Q: Arg10 is the residue that catches my eye on this target, a bacterial histidine phosphatase family protein, because it belongs to the Arg-His-Gly signature that holds the family's catalytic histidine. What surrounds it?

A: A mixed surface. Leu13, Leu18, Trp105 and Leu170 offer greasy patches, Arg167 and Arg171 carry positive charge, and Glu40 is negative. Everything we say about structures and outcomes is computed; none of it has been measured.

Q: Then here are the sequences, each numbered straight along its chain rather than by an antibody scheme.
Target: MLTYKIHILRHGLTQANLEGRYIGRSDPPLCEQGRAQIRELVAECEYPSVQHVYTSPLLRARQTAEMIYPSQEQEAVDKLRELDFGDFEGRTAAQLEHDEAFRAWIAAPPSARTPNGESGTDLLGRAVEALAYIFAQMMEQRMTDVAVVTHGTLIMNLLAAMGLPQRGLLRWNTQPGAGYTLLLTPQMWMRDRKFEVYGQIPFRCM
Starting nanobody: QVQLVESGGGLVQAEGSLRLSCLVSGDVQFEDDMGWYRQAPGKQREFVARIIFDEYIKYADSVRGRFTISKDNSKKTLYLQMGSLQPEDTAVYYCRLLLFRDYWGQGTQVTVSS

The two are predicted to dock like this:
């Protein structure tokens, strides 16, 4: 049986990230600092060789994929989009400090829905569907290594729910341009809906 | 359960120094957007310093050159080295960790006497 590797990566920095703003459905590009950081990672570190690249349709993810895998064609997968933060989009926690809905959301369990946005359960559901689609494509086309360029909250929720070893949501955060290699087998997926978190990417950084 | 606990506050003479610490506890990877904020009596909470992904450091203009933010990832501790302290630096200082949500500490009081 083949072992399949999904190399899941978080997009690079945007200006909104540097300003501490919530971004989900919002579509800002990488900022210059974010581009510089990705160039440095590519120059000093090693990213895995892949046979195909899947991306979130959002610009920041597509731009990141172009910088890391410039010779690979990208396939956009809509369900790889970030959590929709709803009414909190584009605002900082400081700006929302006295907002009643924000205070309620902060006090609620991590799966709680934002006003006019998504819950963690909604995000996880569509992330699992995206992963199922990608894994089915890998098996059908005999691809052993693919890249998935997506978003921080999606990665955390997916790995917390399905990753081995089992860890809490916040343990699976990652830096911009970084991520994890996931190991999948048909048996593990079919039986348990699980994958192993093999290691961090990029690697061999100077 | 992520918790942030500040320490190192106290009473200090003008032109003195203090080092604040913020211990992060819980099952969390300590590499994200962290910072220090302060609130003086009767004023709004204001930004002091941020370190973003261990790489980008920002300071409020009022503290630039006098304060230094740093992290020790092995100890899960954020620091603020405060030098050349003035009475207007008197405030409760808060540690902040930004992941997909904000986490705040309870604050530590800094009082600078003239």

Q: First, a design with two substitutions in the binder: Lys58 to Arg in CDR2 and Phe100 to Ser in CDR3. Lys58 only grazes the target's Leu18, while Phe100 packs against its Trp105, Pro110 and Leu169. Can you tell me whether the pair improves or worsens binding?

A: It is predicted to worsen it, so the starting design stays the current lead. The model finds no reliable placement for either new side chain. Small, polar Ser probably gives up the greasy contact that Phe100 makes.

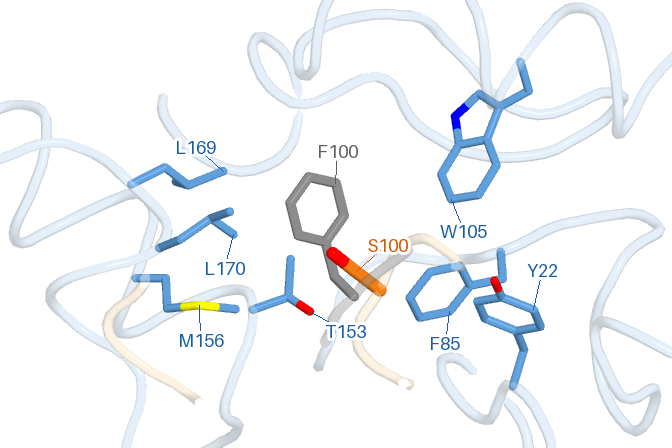
Phe100 to Ser, old side chain gray and new one orange, laid onto the earlier design's pose beside the target's Trp105, Leu169 and Leu170 in blue. Dashes in these pictures mark polar contacts in a single prediction; only those that persist from model to model count as bonds in the text.

Q: Next, Phe53 to Tyr with Tyr56 to Asp, both in CDR2. Phe53 packs on the target's Leu13, Gln175 and Pro176. Tyr56 packs on Leu13, Leu18 and Gln33, and its side chain hydrogen-bonds to the backbone of Gln33. Does this reduce binding to the target?

A: Yes, predicted binding drops, and the lead is unchanged. No dependable new contacts emerge. A likely reason is that Asp56 puts a short, charged group where an aromatic ring covered two leucines.

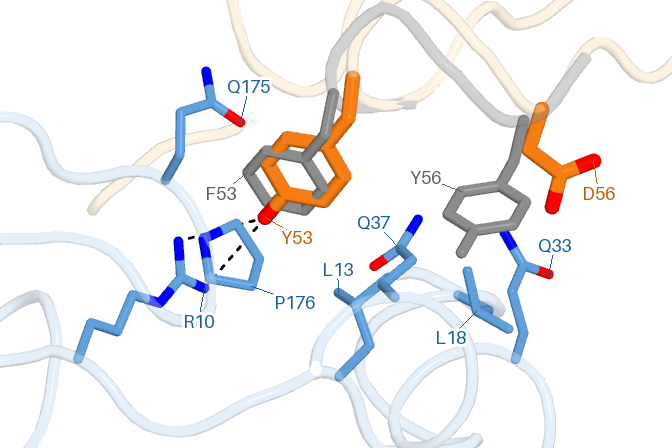
Phe53 to Tyr and Tyr56 to Asp near the target's Leu13, Leu18, Gln33 and Pro176.

Q: Now three together: Asp27 to Arg and Asp33 to Asn in CDR1, and Leu98 to Trp in CDR3. Asp27 forms a salt bridge with the target's Arg167 and packs on Arg171, Asp33 lightly brushes Asn17 and Gly20, and Leu98 packs on Gly20. Tell me whether they affect how the binder binds.

A: They seem to: binding is predicted to weaken, and the lead stands. The modelled pose is too uncertain to assign new contacts. Arg27 would set positive charge against the target's arginines, which may well contribute.

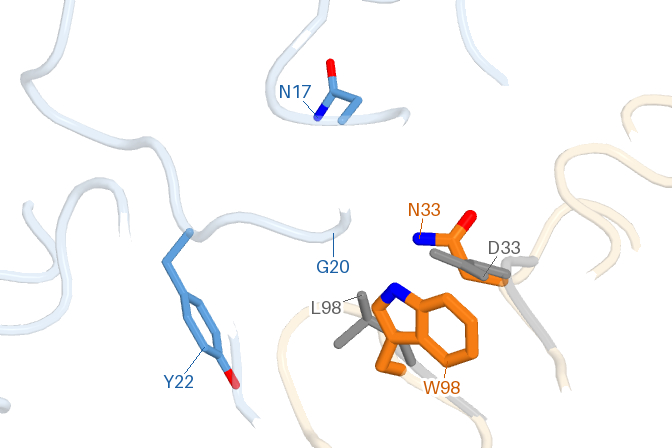
Leu98 to Trp and Asp33 to Asn, laid onto the earlier design's pose, near the target's Asn17, Gly20 and Tyr22.

Q: Take Asp33 to Tyr with Tyr56 to Trp. Asp33 has only that faint touch on the target's Asn17 and Gly20; Tyr56 has its leucine packing and its bond to the Gln33 backbone. Is this variant a stronger binder than the current lead?

A: No, it is predicted to be weaker, and it is not carried forward. Again the model settles on no firm contacts. Trp56 keeps an aromatic ring but lacks the hydroxyl of Tyr, so the bond to Gln33 is probably lost.

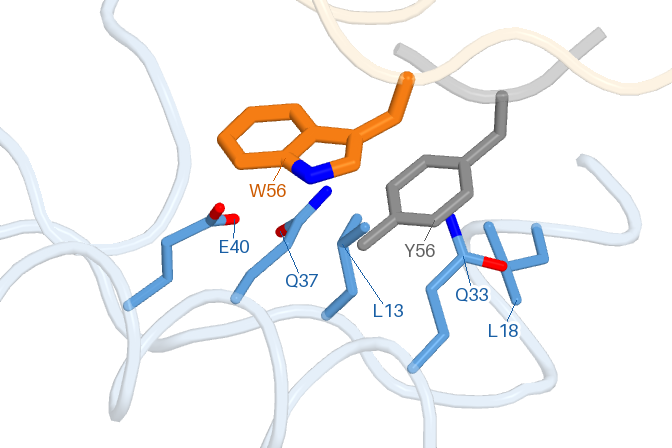
Tyr56 to Trp beside the target's Leu13, Leu18, Gln33 and Glu40.

Q: Consider Gln29 to Phe in CDR1 and Arg101 to Trp in CDR3. Gln29 hydrogen-bonds to the target's Arg171 and Tyr180. The Arg101 side chain hydrogen-bonds to the backbone of Trp105, Ile106, Ala108 and Pro109, and packs on Trp105, Ile106 and Pro110. Would this design likely compromise the hold on the target?

A: Yes, the predicted hold is compromised, and the lead stays put. Neither replacement gets a trustworthy position. Both trade polar side chains for largely greasy ones, which probably costs hydrogen bonds.

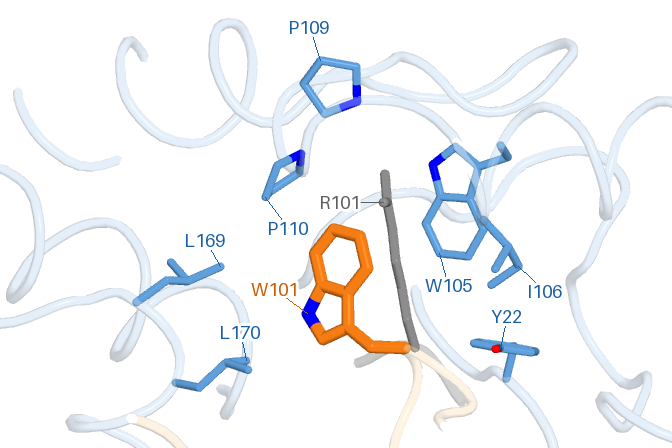
Arg101 to Trp, laid onto the earlier design's pose, near the target's Trp105, Ile106, Pro109 and Pro110.

Q: Another triple: Val28 to Leu in CDR1, with Arg101 to Leu and Asp102 to Ser in CDR3. Val28 packs on the target's Leu170, Arg101 has the backbone bonds just described, and Asp102 packs on Ala93. Does this undermine what the current lead already does well?

A: Yes, by prediction it undermines it, so the lead remains. The new contacts can't be read with confidence. Leu101 cannot replace the hydrogen bonds of Arg, a plausible part of the loss.

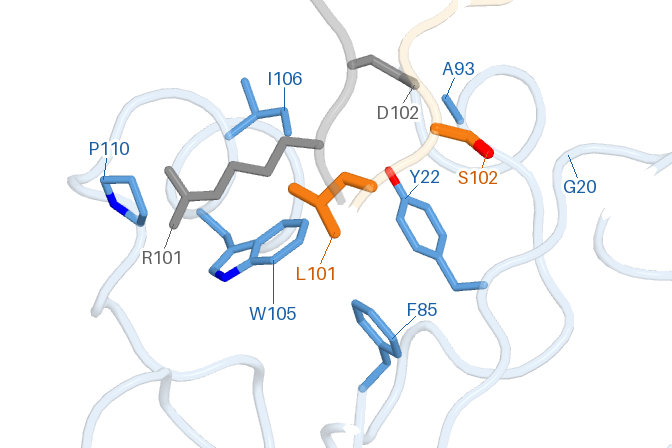
Arg101 to Leu and Asp102 to Ser near the target's Ala93, Trp105, Ile106 and Pro110.

Q: Phe30 to Tyr in CDR1 and Ile52 to Val in CDR2 come as a pair. Phe30 makes no steady contact with the target, and Ile52 packs on its Leu18. Can you tell me whether they improve or worsen binding?

A: They are predicted to improve it, by a large margin, and both carry forward into a new current lead. Tyr30 now packs on the target's Thr174 and Gln175, and its backbone hydrogen-bonds to Asn173. Val52 still packs on Leu18. Gln29 gains a backbone-to-backbone bond with Leu170, while Phe53 lets go of Gln175 and Glu55 no longer crowds the like-charged Glu40. Tyr, aromatic but partly polar, probably suits this polar loop.

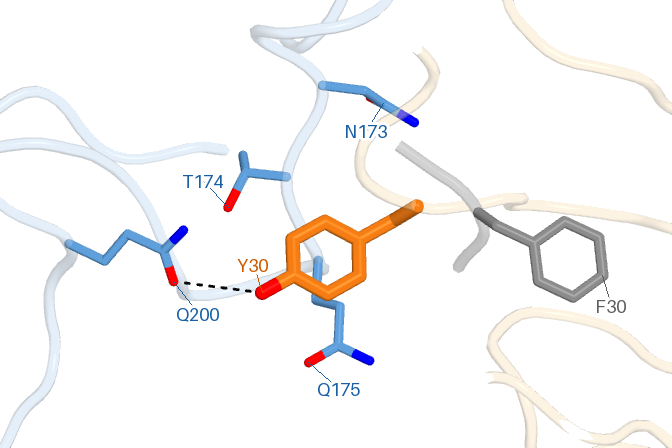
Phe30 to Tyr near the target's Asn173, Thr174 and Gln175.

Q: From that lead, change Tyr30 to Ile, Val52 to Pro and Phe100 to Tyr. Tyr30 has its new contacts with the target's Asn173, Thr174 and Gln175, Val52 packs on Leu18, and Phe100 now packs on Pro110, Leu169 and Leu170. Does this reduce binding?

A: Yes, the predicted reduction is large, and the lead holds its place. Ile30 loses steady contact and Pro52 scarcely reaches Leu18. Tyr100 does gain a side-chain bond to the backbone of Pro110 and packs on Leu83, Pro110, Thr153 and Leu169. That gain evidently doesn't compensate; losing the aromatic ring at position 30 may matter more.

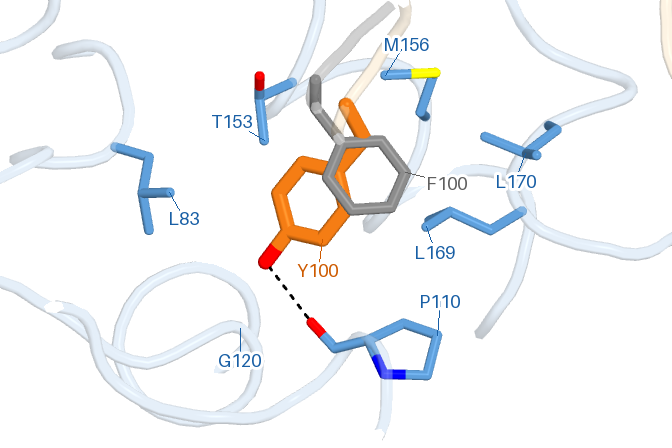
Phe100 to Tyr near the target's Leu83, Pro110, Thr153 and Leu169.

Q: What about Leu98 to Phe with Arg101 to Leu, both in CDR3? Leu98 packs on the target's Gly20, and Arg101 holds the backbone from Trp105 to Pro109. Tell me whether this affects binding.

A: It seems to: binding is predicted to weaken greatly, and the lead is kept. The binding pose becomes unreliable, so neither residue can be blamed outright. Losing the polar reach of Arg101 is the likelier cost.

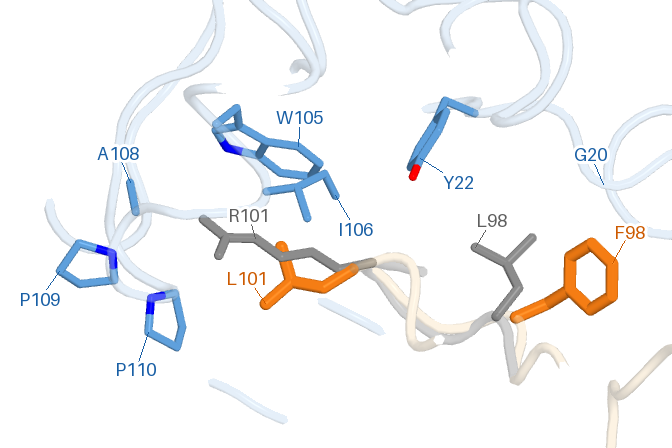
Arg101 to Leu and Leu98 to Phe, laid onto the earlier design's pose, near the target's Gly20, Tyr22, Trp105 and Ile106.

Q: Try Tyr56 to Phe in CDR2 and Tyr103 to Ile in CDR3. Tyr56 packs on the target's Leu13, Leu18 and Gln33 and bonds to the Gln33 backbone; Tyr103 packs on Leu170. Is the variant stronger than the current lead?

A: No, it is predicted to be far weaker, and the lead survives. No new contact can be trusted. Phe56 keeps the ring but not the hydroxyl, so the missing hydrogen bond is a reasonable suspect.

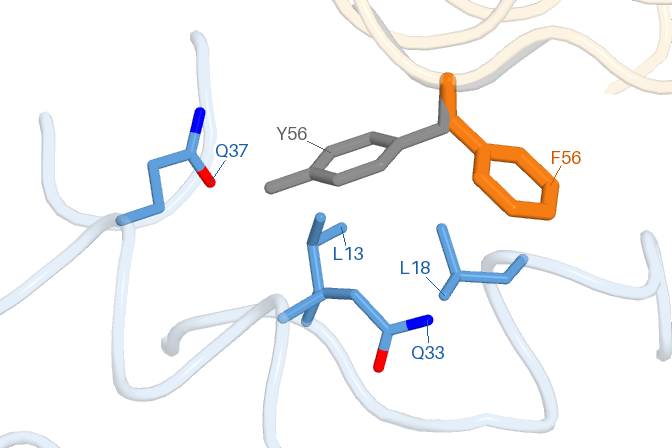
Tyr56 to Phe, laid onto the earlier design's pose, near the target's Leu13, Leu18 and Gln33.

Q: And Val28 to Met, Tyr56 to Asn and Tyr103 to Arg? Val28 and Tyr103 both pack on the target's Leu170, and Tyr56 has the contacts you just weighed. Would this likely compromise the hold?

A: Yes, severely, according to the prediction, and nothing is carried forward. The modelled interface loses its definition. Asn56 is polar but has no ring to cover the leucines, and Arg103 brings charge to a greasy contact; either could hurt.

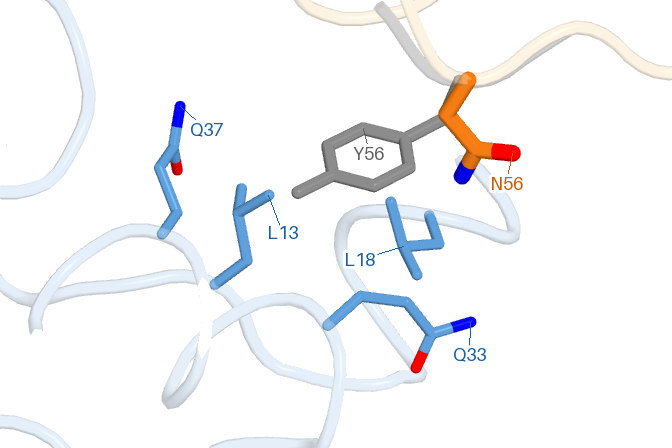
Tyr56 to Asn, laid onto the earlier design's pose, near the target's Leu13, Leu18 and Gln33.

Q: Now Tyr30 to Phe with Arg101 to Thr. Tyr30 packs on the target's Thr174 and Gln175 with a backbone bond to Asn173, and Arg101 bonds to the backbone around Trp105. Does this undermine what the current lead does well?

A: Yes, it is predicted to undermine it badly, so the lead stays. Firm replacement contacts are missing. Thr101 is polar but much shorter than Arg, and probably cannot make the same set of bonds.

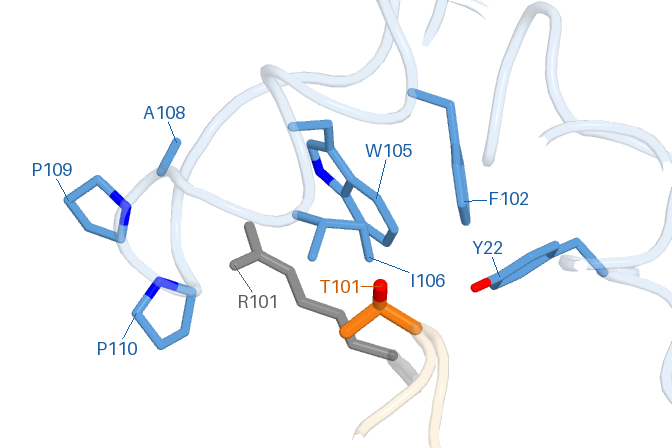
Arg101 to Thr, laid onto the earlier design's pose, near the target's Trp105, Ile106, Ala108 and Pro109.

Q: Phe53 to Tyr returns, this time with Leu99 to Ile in CDR3. In the current lead Phe53 packs on the target's Leu13, Asn17 and Pro176, and Leu99 packs on Leu170. Can you tell me whether the pair improves or worsens binding?

A: It is predicted to improve it greatly, and both substitutions join the new current lead. Tyr53 keeps the same three neighbors. Ile99 packs on Met156 and Asn173 as well as Leu170, Tyr30 adds Pro176, and the framework's Arg45 forms a salt bridge with the target's Glu97. The broader greasy contact at 99 may help, but the two changes aren't separated.

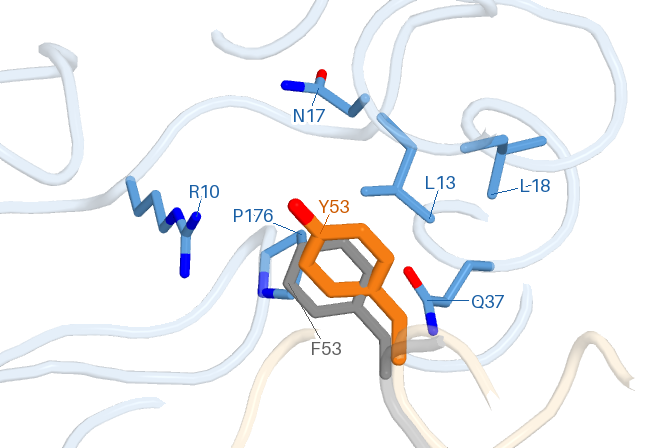
Phe53 to Tyr near the target's Arg10, Leu13, Asn17 and Pro176.

Q: Next, Glu55 to Leu in CDR2 and Arg101 to Phe in CDR3. Glu55 sits near the target's like-charged Glu40, and Arg101 has its backbone bonds and packing around Trp105. Does this reduce binding?

A: Yes, predicted binding falls, and the lead is retained. Leu55 packs on Gln33, and Tyr53 gains a hydrogen bond to Arg10. Phe101 still packs on Trp105 and Ile106 but makes no backbone bonds, a likely cost. The Arg45 salt bridge and Tyr56's packing on Leu18 also disappear.

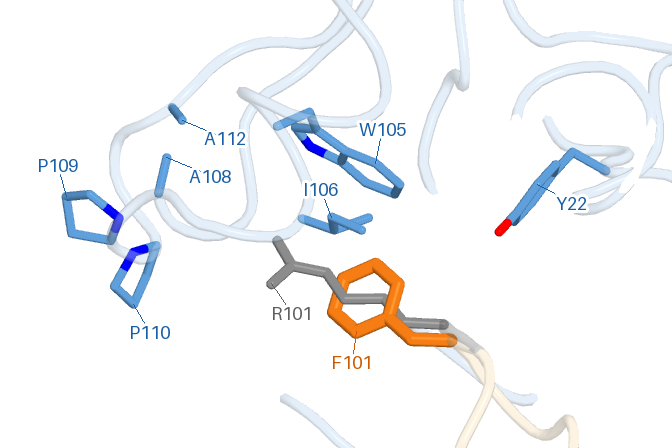
Arg101 to Phe near the target's Trp105, Ile106, Pro109 and Pro110.

Q: Three more: Gln29 to Gly, Leu98 to Phe and Phe100 to Leu. Gln29 shares a backbone bond with the target's Leu170, and its side chain bonds to and packs on Arg171. Leu98 lightly touches Gly20 and Tyr22. Phe100 has a backbone bond to Tyr22 and packs on Leu83, Phe85, Trp105 and Thr153. Tell me whether this affects binding.

A: It seems to: binding is predicted to improve, and all three enter the current lead. Gly29 keeps the backbone bond, Phe98 packs on Tyr22, and Leu100 keeps its backbone bond while packing on Phe85 and Thr153. Tyr30 gains a backbone-to-backbone bond with Asn173. Yet Val28 loses Leu170 and Arg101 loses its contacts with Trp105, so the contacts don't fully explain the gain.

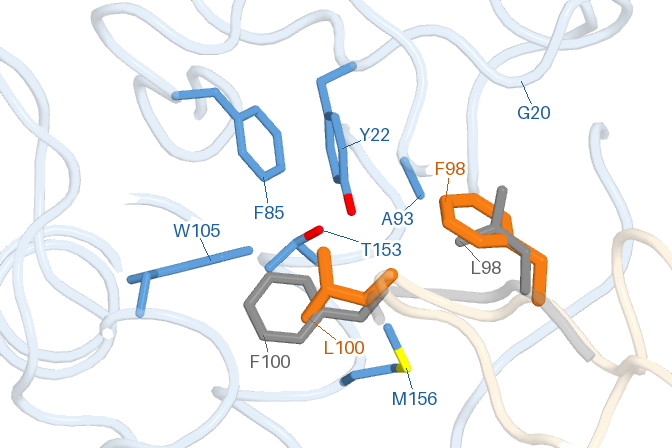
Phe100 to Leu and Leu98 to Phe near the target's Tyr22, Phe85, Trp105 and Thr153.

Q: Then Asp27 to Tyr with Tyr53 to Val. Asp27 forms salt bridges with the target's Arg167 and Arg171, packs on Arg171 and shares a backbone bond with it; Tyr53 packs on Leu13, Asn17 and Pro176. Is this variant stronger than the current lead?

A: No, it is predicted to be weaker, and the lead stays. Tyr27 keeps only the backbone bond, and Val53 loses Asn17. Removing a negative charge that faces two arginines is the likely main cost.

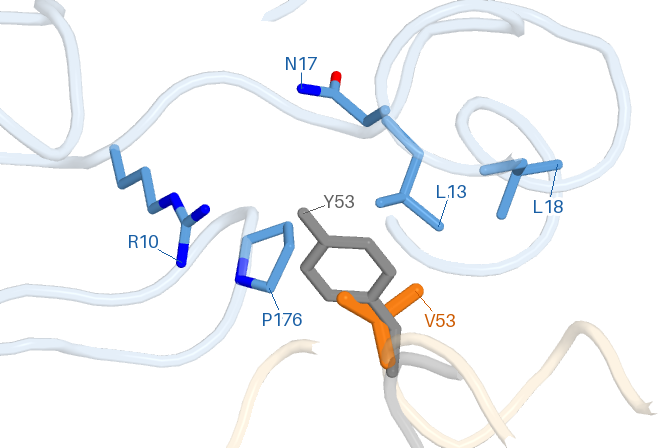
Tyr53 to Val near the target's Leu13, Asn17, Leu18 and Pro176.

Q: Which design ends up best overall?

A: The one carrying Gln29 to Gly, Phe30 to Tyr, Ile52 to Val, Phe53 to Tyr, Leu98 to Phe, Leu99 to Ile and Phe100 to Leu. It is predicted to bind far better than the starting design, with a confidently modelled interface.
Best design: QVQLVESGGGLVQAEGSLRLSCLVSGDVGYEDDMGWYRQAPGKQREFVARIVYDEYIKYADSVRGRFTISKDNSKKTLYLQMGSLQPEDTAVYYCRLFILRDYWGQGTQVTVSS

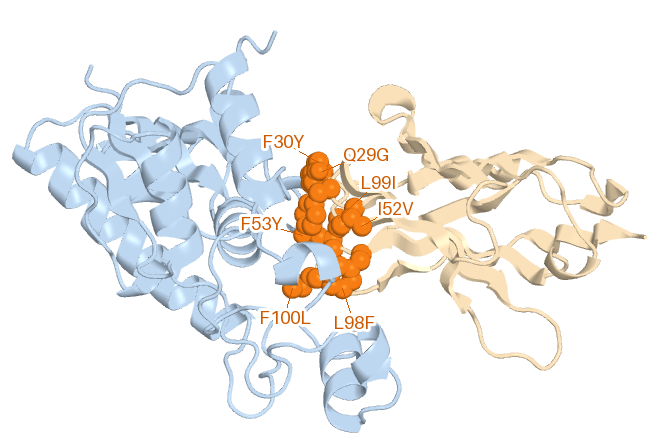
The whole final complex, target pale blue and binder pale orange, with the side chains that differ from the start as orange spheres.

Q: So what does this target want from a binder?

A: The predictions favor a negative charge at binder position 27, facing the target's Arg167 and Arg171; designs with Arg or Tyr there fall behind. They favor Tyr at 56, whose ring covers Leu13 and Leu18 while its side chain bonds to the Gln33 backbone. Asp, Asn, Phe and Trp all appear in losing designs. Arg101 looks similarly valuable for bonding to the backbone near Ile106, since Trp, Leu, Thr and Phe each accompany a loss.

Tyr30 suits the loop from Asn173 to Pro176, and designs with Ile or Phe there lose. Greasy side chains fit at 99, against Met156 and Leu170, and at 100, near Phe85 and Thr153, where Ser looks unwise. Val at 52 serves Leu18, while Pro appears only in a losing design. Tyr103 is best left on Leu170.

Some positions stay open. Tyr53 and Phe98 each appear in both winning and losing designs, so their partners matter. Glu55 still sits near Glu40, but its one replacement came with the loss of Arg101. Every design changed at least two residues, so these are leanings, not isolated effects. What to avoid, on this evidence, is positive charge near the target's arginines, and trading away Tyr56 or Arg101 for bulk or grease alone.